Student: How can a small protein grip both a recessed, partly hydrophobic pocket and a nearby helix where aromatic rings sit among positive charges? That is the problem posed by this site on bacterial peptide deformylase.

Target: MAVRPIRKYGDPALRETSQLIEATTPEIRRLAEDMIDTMIDAQGIGLAAPQVGKTIRLFVIDLSVMEPESIIDRIGSIKEGEPSQIALINPRVIKQEGEQVGEEGCLSFPDLYDKVTRPNMIRVEAQDLDSNPIEIEGSGILARALIHEVDHLDGVLFIDRLSKFRLRFIQGKLRKLKKSTEEEL

Starting binder, 90 residues: MKLRKFKNKKDEEQQKEVQKFKDEMEKIFNEYEEKIKKNPDPEKAKELLKEFEAILDEMLDKFADSPIPDLDDMEEFLKKFEDLKKKYLN

Here is the predicted structure of the unmutated complex.
Amino acid sequence: MAVRPIRKYGDPALRETSQLIEATTPEIRRLAEDMIDTMIDAQGIGLAAPQVGKTIRLFVIDLSVMEPESIIDRIGSIKEGEPSQIALINPRVIKQEGEQVGEEGCLSFPDLYDKVTRPNMIRVEAQDLDSNPIEIEGSGILARALIHEVDHLDGVLFIDRLSKFRLRFIQGKLRKLKKSTEEEL
Amino acid sequence: MKLRKFKNKKDEEQQKEVQKFKDEMEKIFNEYEEKIKKNPDPEKAKELLKEFEAILDEMLDKFADSPIPDLDDMEEFLKKFEDLKKKYLN
């Protein structure tokens, strides 16, 4: 298991639409395990495969840092509360309700946080690493994390959800970050 | 996804810098609003608004190296600026 480099804003991988995973191979299992290690090393609560340069529909979430009331329901191999970190393959949002406004950051945007409007509750269906169906329903922080990571799989970044006014204020930081990223590519 | 860590005294000093920046922006906004008020010519009002927007962009670029703790007041300010532009630029 290994920590992988996290792609930063400006990297084209972050803007691609990720492809469905047809079968969980040993390589995909290793990637998911590395993504969990990478997320924890970076002190994140979620990480999507495009953020490590793989444009496939996979993300990981650390449930151990969630408030217990945020976890409304867990179905399938994730039901028992072990493991504390989960991988979701081919996730699909099947329910969302309400609204919340809260602070959000992204591992691909160092030191950048802002308020984003999200659904207050969301339910996601997916597969685990054995290709068995799973479902998770969350509110508050978990709902925010789930939709944040689903957005990554569609090439949508949290800055896309900011009002034009908030975006204008941070555009200088975004431009500098993008330039720095492009210089490393 | 990540969440912001606990704030400390360094964040409070940075907020004083942000407040100073917001006060300067408000001062410039008031100055340009007065200039526009004194110039009934719509074409001169448009020129003043373009000049103000260029100053605003330059100030926002200078702020780019500072930490950003809370944008609620800045969003409200930029909304006021857009309302002013809408009044004179259609």

Tutor: All the structures and outcomes here are computed, not measured. The binder starts with its N-terminal residues in the pocket, M1 lying against target I45 and H148. Its second and third helices meet the target helix bearing F165, R166, R168 and F169. Each variant is compared with the template, the best design so far.

Student: How does L3I/D70E compare with the starting template?

Tutor: It probably underperforms. In the binder's N-terminal loop, L3 touches target I45 and I141, while isoleucine, branched closer to the backbone, reaches only I141. Binder residue 70 just grazes target K115 either way. Neither substitution can be blamed individually.

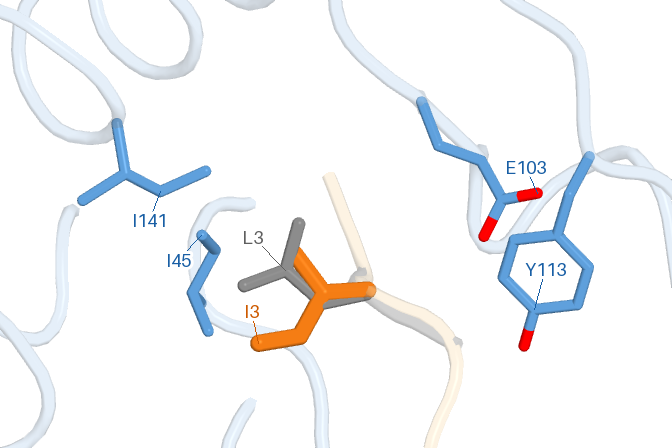
L3I near target I45 and I141, with the old side chain gray, the new one orange and target residues blue. The close-ups each come from a single predicted structure, whose polar contacts are dashed; only those that persist from model to model count as bonds in the text.

Student: Does D57S/F81L/E82R improve binding, or is it a liability?

Tutor: It is predicted to be a severe liability, with no reliable pose. Binder D57 in helix 2 and E82 in helix 3 both form salt bridges with target R168, which F81 only brushes. Removing one negative charge and reversing the other plausibly makes this patch unwelcoming to arginine.

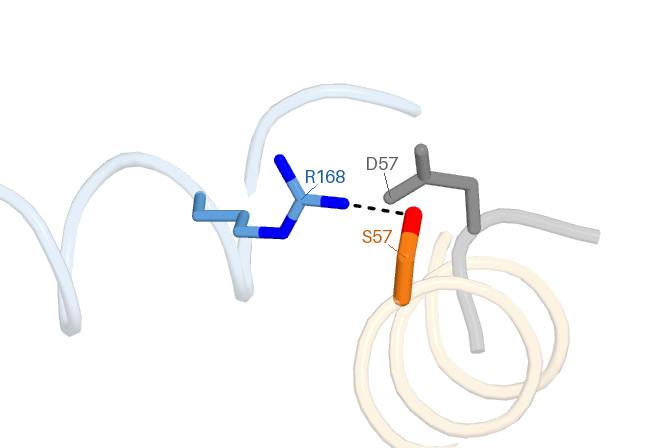
D57S with target R168.

Student: Is K2Q/D72E/E75Q a better binder?

Tutor: No, it is predicted to be poorer. Binder Q2 keeps the backbone hydrogen bond to target G105 and gains bonds to A42 and Y113, but stops packing against C106. In helix 3, residues 72 and 75 give up their salt bridges to target K115 and R166, which may outweigh those gains.

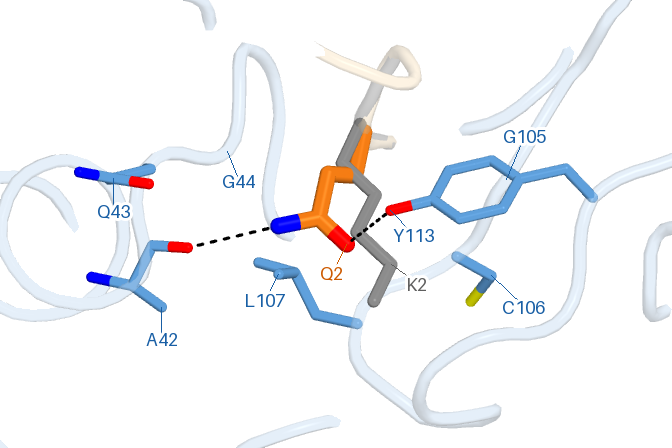
K2Q among target A42, G105, C106, L107 and Y113.

Student: What is the effect of S66V/I68Q/L78E?

Tutor: It probably outperforms the template, and replaces it. Binder L78 in helix 3 lies against target F165 and R168; glutamate keeps F165 while adding a hydrogen bond to S163 and a salt bridge to R166. In the preceding loop, Q68 trades packing on target I170 and K173 for a hydrogen bond to the Y113 backbone, and V66 retains its backbone bond to K173. The new polar partnerships may explain the gain.

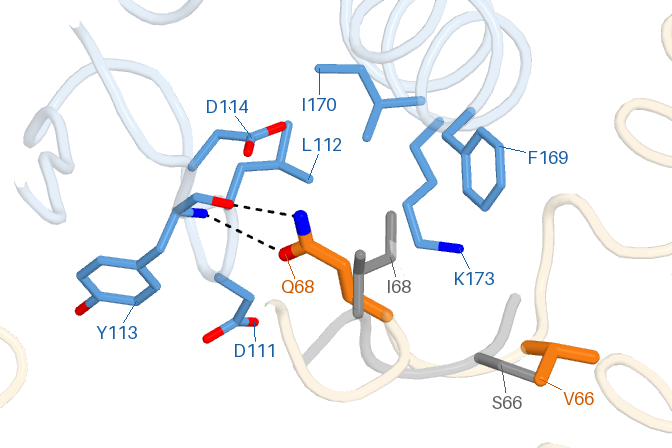
I68Q and S66V near target Y113, I170 and K173.

Student: Does E75D help or hurt?

Tutor: It improves predicted binding and is carried forward. In this template, binder E75 pairs only with target K115, whereas aspartate pairs with both K115 and R166. This lone substitution preserves the charge, so the shorter side chain seems to place it better.

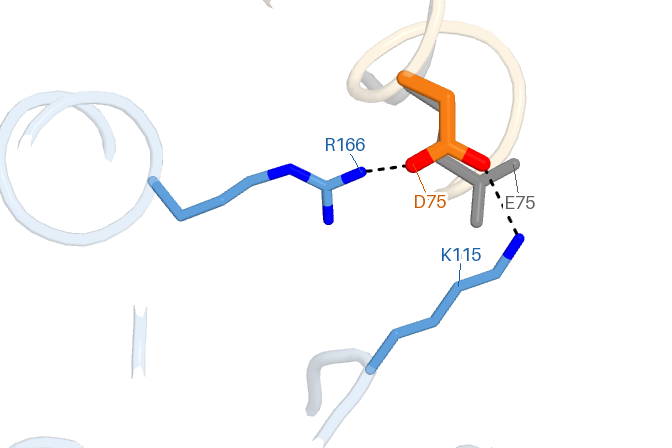
E75D with target K115 and R166.

Student: Would M1E/R4Q/D75W bind better?

Tutor: No, it is expected to bind far worse. Binder E1 keeps methionine's backbone bonds but loses target A145 and brings a negative charge near E104. Q4 reduces a salt bridge with target E103 to a hydrogen bond. W75 packs against target K115 and R166 but cannot balance their charges. All three changes look electrostatically costly.

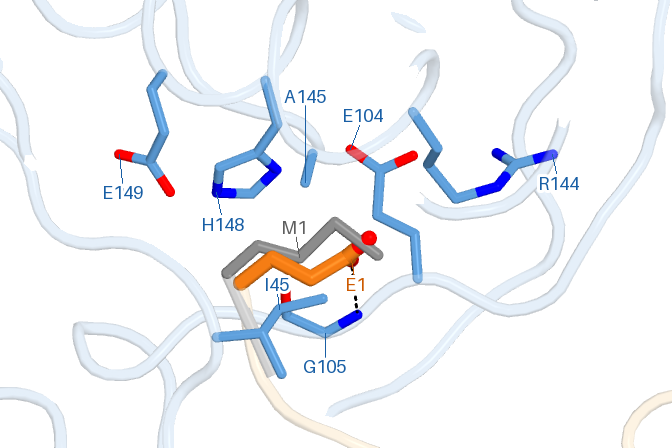
M1E among target I45, E104, A145 and H148.

Student: How does E53F/L71I/D75L fare?

Tutor: It probably falls far below the template. Binder F53 in helix 2 and L75 in helix 3 still touch their basic partners, but the salt bridges to target R168, K115 and R166 vanish. I71 also loses a backbone bond to target R166. Hydrophobic contact appears a poor replacement for charge pairing here.

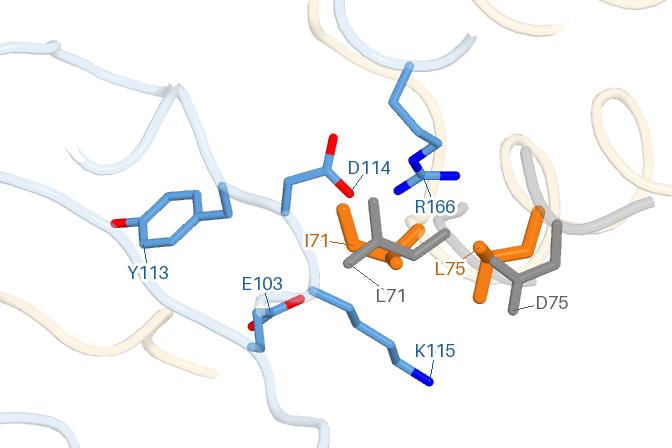
L71I and D75L near target Y113, K115 and R166.

Student: Is L60P/P67T/F77P an improvement or a liability?

Tutor: A liability, by prediction. Binder L60 packs against target R168 and F169, while proline keeps only R168. P77 still meets target F165, and loop residue 67 remains marginal. Proline lacks the backbone NH that a helix needs, so placing it in helices 2 and 3 may distort both.

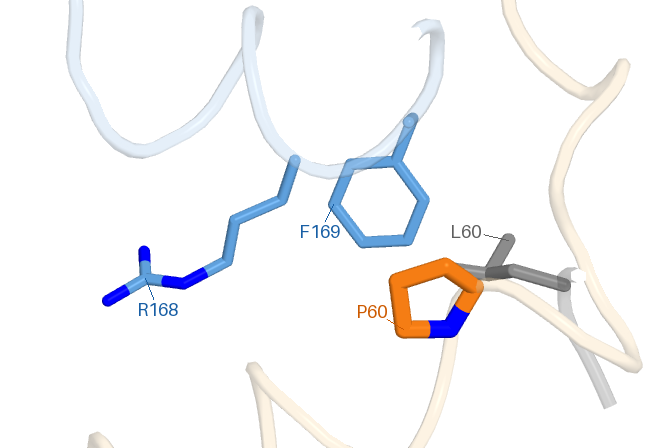
L60P with target R168 and F169.

Student: Does M25Q/Q68N/M74F make a better binder?

Tutor: No, a far poorer one in the model, and the pose shifts. Binder M25 in helix 1 and M74 in helix 3 both pack against target F169. Afterwards Q25 meets F165 instead, F74 has no stable contact, and the shorter N68 loses the bond to the target's Y113 backbone. With the pose altered, these losses could be either causes or consequences.

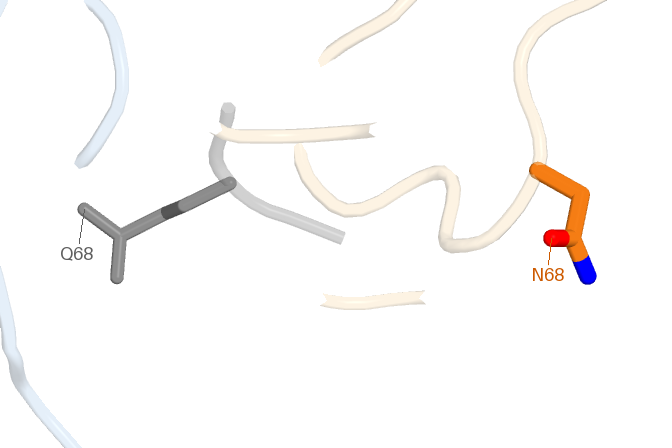
Q68N, with the old binder overlaid on the new pose and no target residue near enough to draw.

Student: How does A64V/M74I/F81E measure up?

Tutor: It probably beats the template, and takes its place. In the binder's loop, A64 packs against target G172, and the larger valine also reaches K173 and K176. I74 keeps target R166 and F169, and E81 keeps F165. Added packing, or extra negative charge near a basic helix, could be responsible.

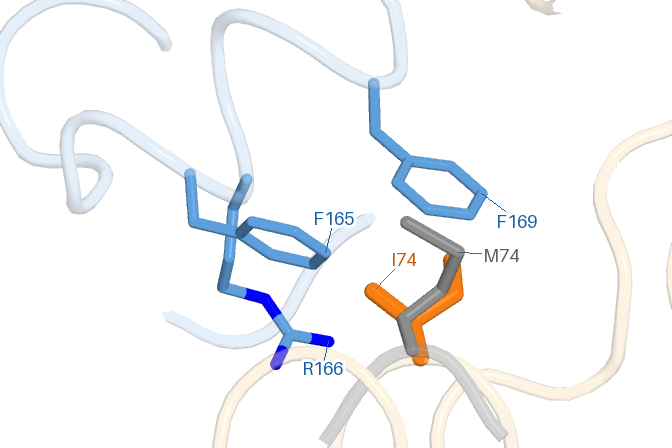
M74I beside target F165, R166 and F169.

Student: Does K2V/D72W/E78W strengthen or weaken binding?

Tutor: It greatly weakens predicted binding. Binder V2 keeps the backbone bond to target G105 but no longer reaches Y113. W72 and W78 find target F169 and F165, at the expense of salt bridges to K115 and R166 and the hydrogen bond to S163. The large rings apparently cannot repay those losses.

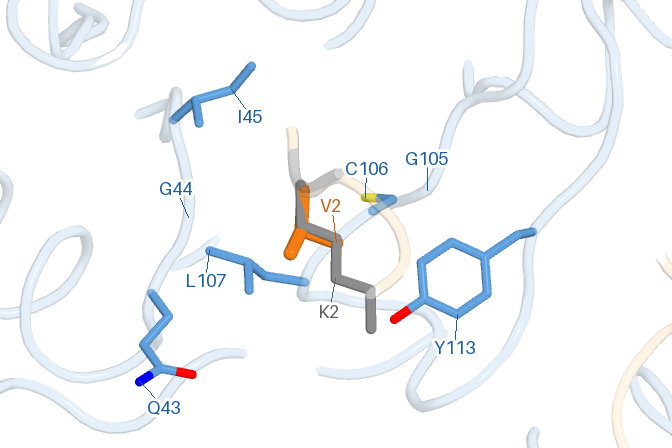
K2V near target G105, C106, L107 and Y113.

Student: Is the L3I/M25V version better?

Tutor: Yes, it is predicted to bind better and becomes the template. Binder I3 again loses target I45 and keeps I141, while V25 touches target F169 just as methionine does. The contacts don't explain the gain. L3I also appears in an earlier losing variant, so its companion substitution or the changed template seems to matter.

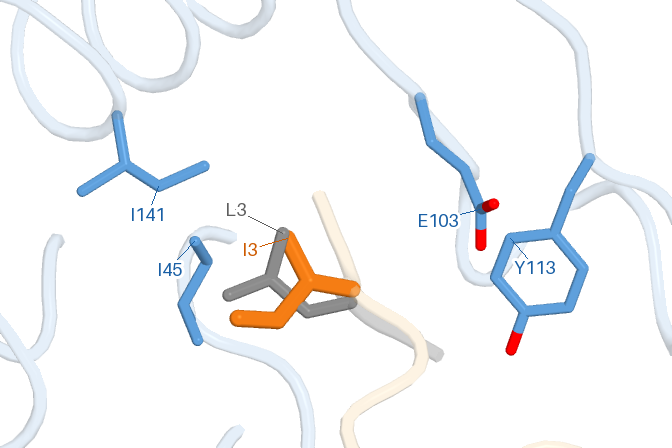
L3I near target I45 and I141.

Student: What does K2F/F29I/E81R do?

Tutor: It probably underperforms by a wide margin. Binder F2 loses lysine's packing against target Y113 and its hydrogen bond to the F109 backbone, which a phenyl ring cannot supply. In helix 1, I29 no longer reaches target F165. R81 keeps that contact but puts positive charge near target R168, where repulsion is likely.

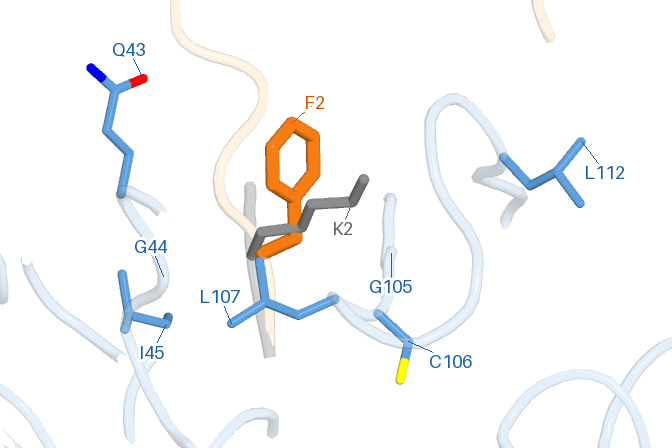
K2F beside target G105, C106 and L107.

Student: Is M1E/F21M/V66T a gain or a liability?

Tutor: It is a major predicted liability, and no dependable pose emerges. In the template, binder M1 fills the pocket, F21 in helix 1 meets target F169, and V66 bonds through the backbone to target K173. Both variants containing M1E fare very badly, suggesting that the pocket disfavors glutamate, although neither isolates it.

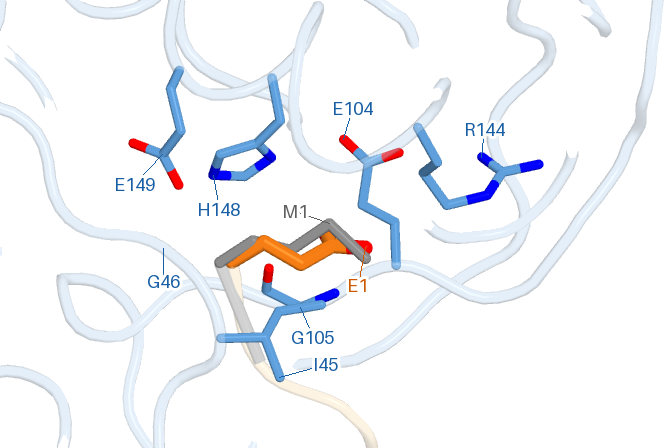
M1E with target I45, E104, H148 and E149.

Student: Does I3L/E81Q bind better than the template?

Tutor: No, they are on par in the predictions, so the template stays. Binder L3 regains target I45, and Q81 touches target F165 as glutamate does. Unless the effects cancel, position 3 accepts either isomer and position 81 needs no negative charge.

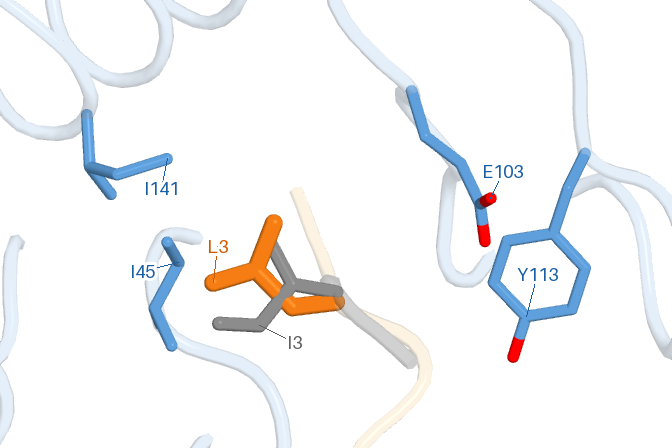
I3L near target I45 and I141.

Student: How does D61Q compare?

Tutor: It probably matches the template, which is retained. Binder D61 in helix 2 forms a salt bridge with target R175, while glutamine hardly reaches it. With no other substitution present, that bridge looks dispensable, perhaps because water competes well for these charges.

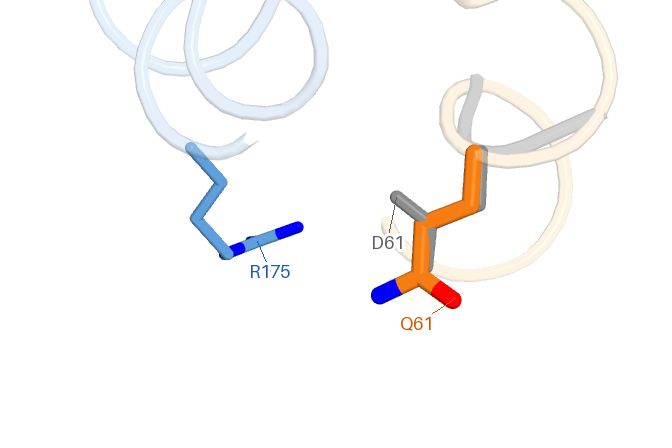
D61Q with target R175.

Student: Does R4H/D61Y/D75E help or hinder?

Tutor: It hinders predicted binding. Binder H4 hydrogen-bonds to target E103 but loses arginine's salt bridge and its packing against Y113. Y61 lets go of target R175, and E75 pairs with K115 but not R166. Given the single substitutions at 61 and 75, the latter is the likelier cost, and position 4 may add to it.

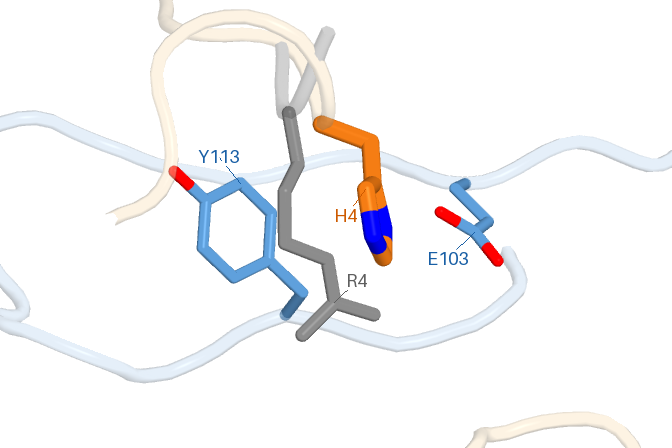
R4H with target E103 and Y113.

Student: Is D41G/E53N a better binder?

Tutor: No, the two are expected to be level, and the template stands. Binder loop residue 41 has no lasting target contact in either form. E53 only packs against target R168 in this template, and asparagine does likewise, so there is no salt bridge to lose.

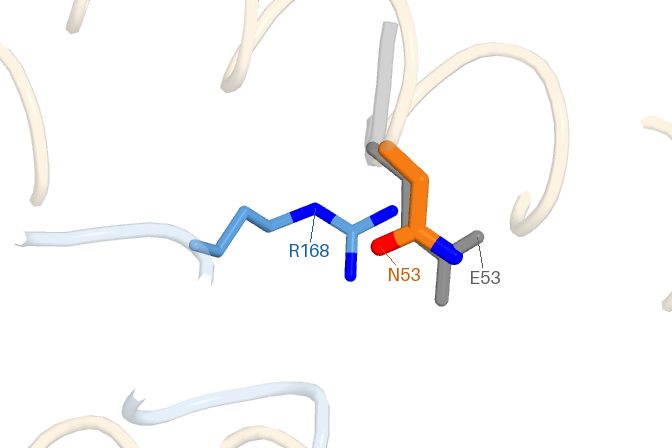
E53N with target R168.

Student: Which design is best overall?

Tutor: The template carrying L3I/M25V/A64V/S66V/I68Q/M74I/E75D/L78E/F81E. It is predicted to bind far better than the starting design, with a confidently modelled interface.

Final binder: MKIRKFKNKKDEEQQKEVQKFKDEVEKIFNEYEEKIKKNPDPEKAKELLKEFEAILDEMLDKFVDVPQPDLDDIDEFEKKEEDLKKKYLN

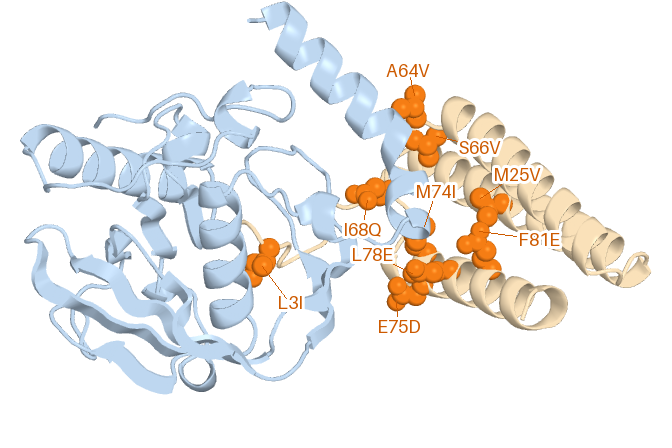
The final complex, with the target pale blue, the binder pale orange and side chains that differ from the start as orange spheres.

Student: What does this target want from a binder?

Tutor: The predictions favor an N-terminus held in the pocket by backbone hydrogen bonds, with methionine at binder position 1, lysine at 2, leucine or isoleucine at 3, and arginine at 4 facing target E103.

They also favor acidic binder residues facing the target's basic ones: D57 at R168, D72 at K115, E78 at R166, and the short D75 between K115 and R166. Hydrophobic binder residues at 21, 25, 29, 60, 74 and 77 cover target F165 and F169. In the binder's loop, V64 meets target G172 and Q68 bonds to the Y113 backbone. Binder positions 53, 61 and 81 tolerate neutral amides.

The predictions disfavor glutamate at position 1, positive charge near target R168, prolines within the helices, and hydrophobic replacements for the acids at 72, 75 and 78. Most of these preferences are inferred from combined substitutions; the most direct support is for aspartate over glutamate at 75.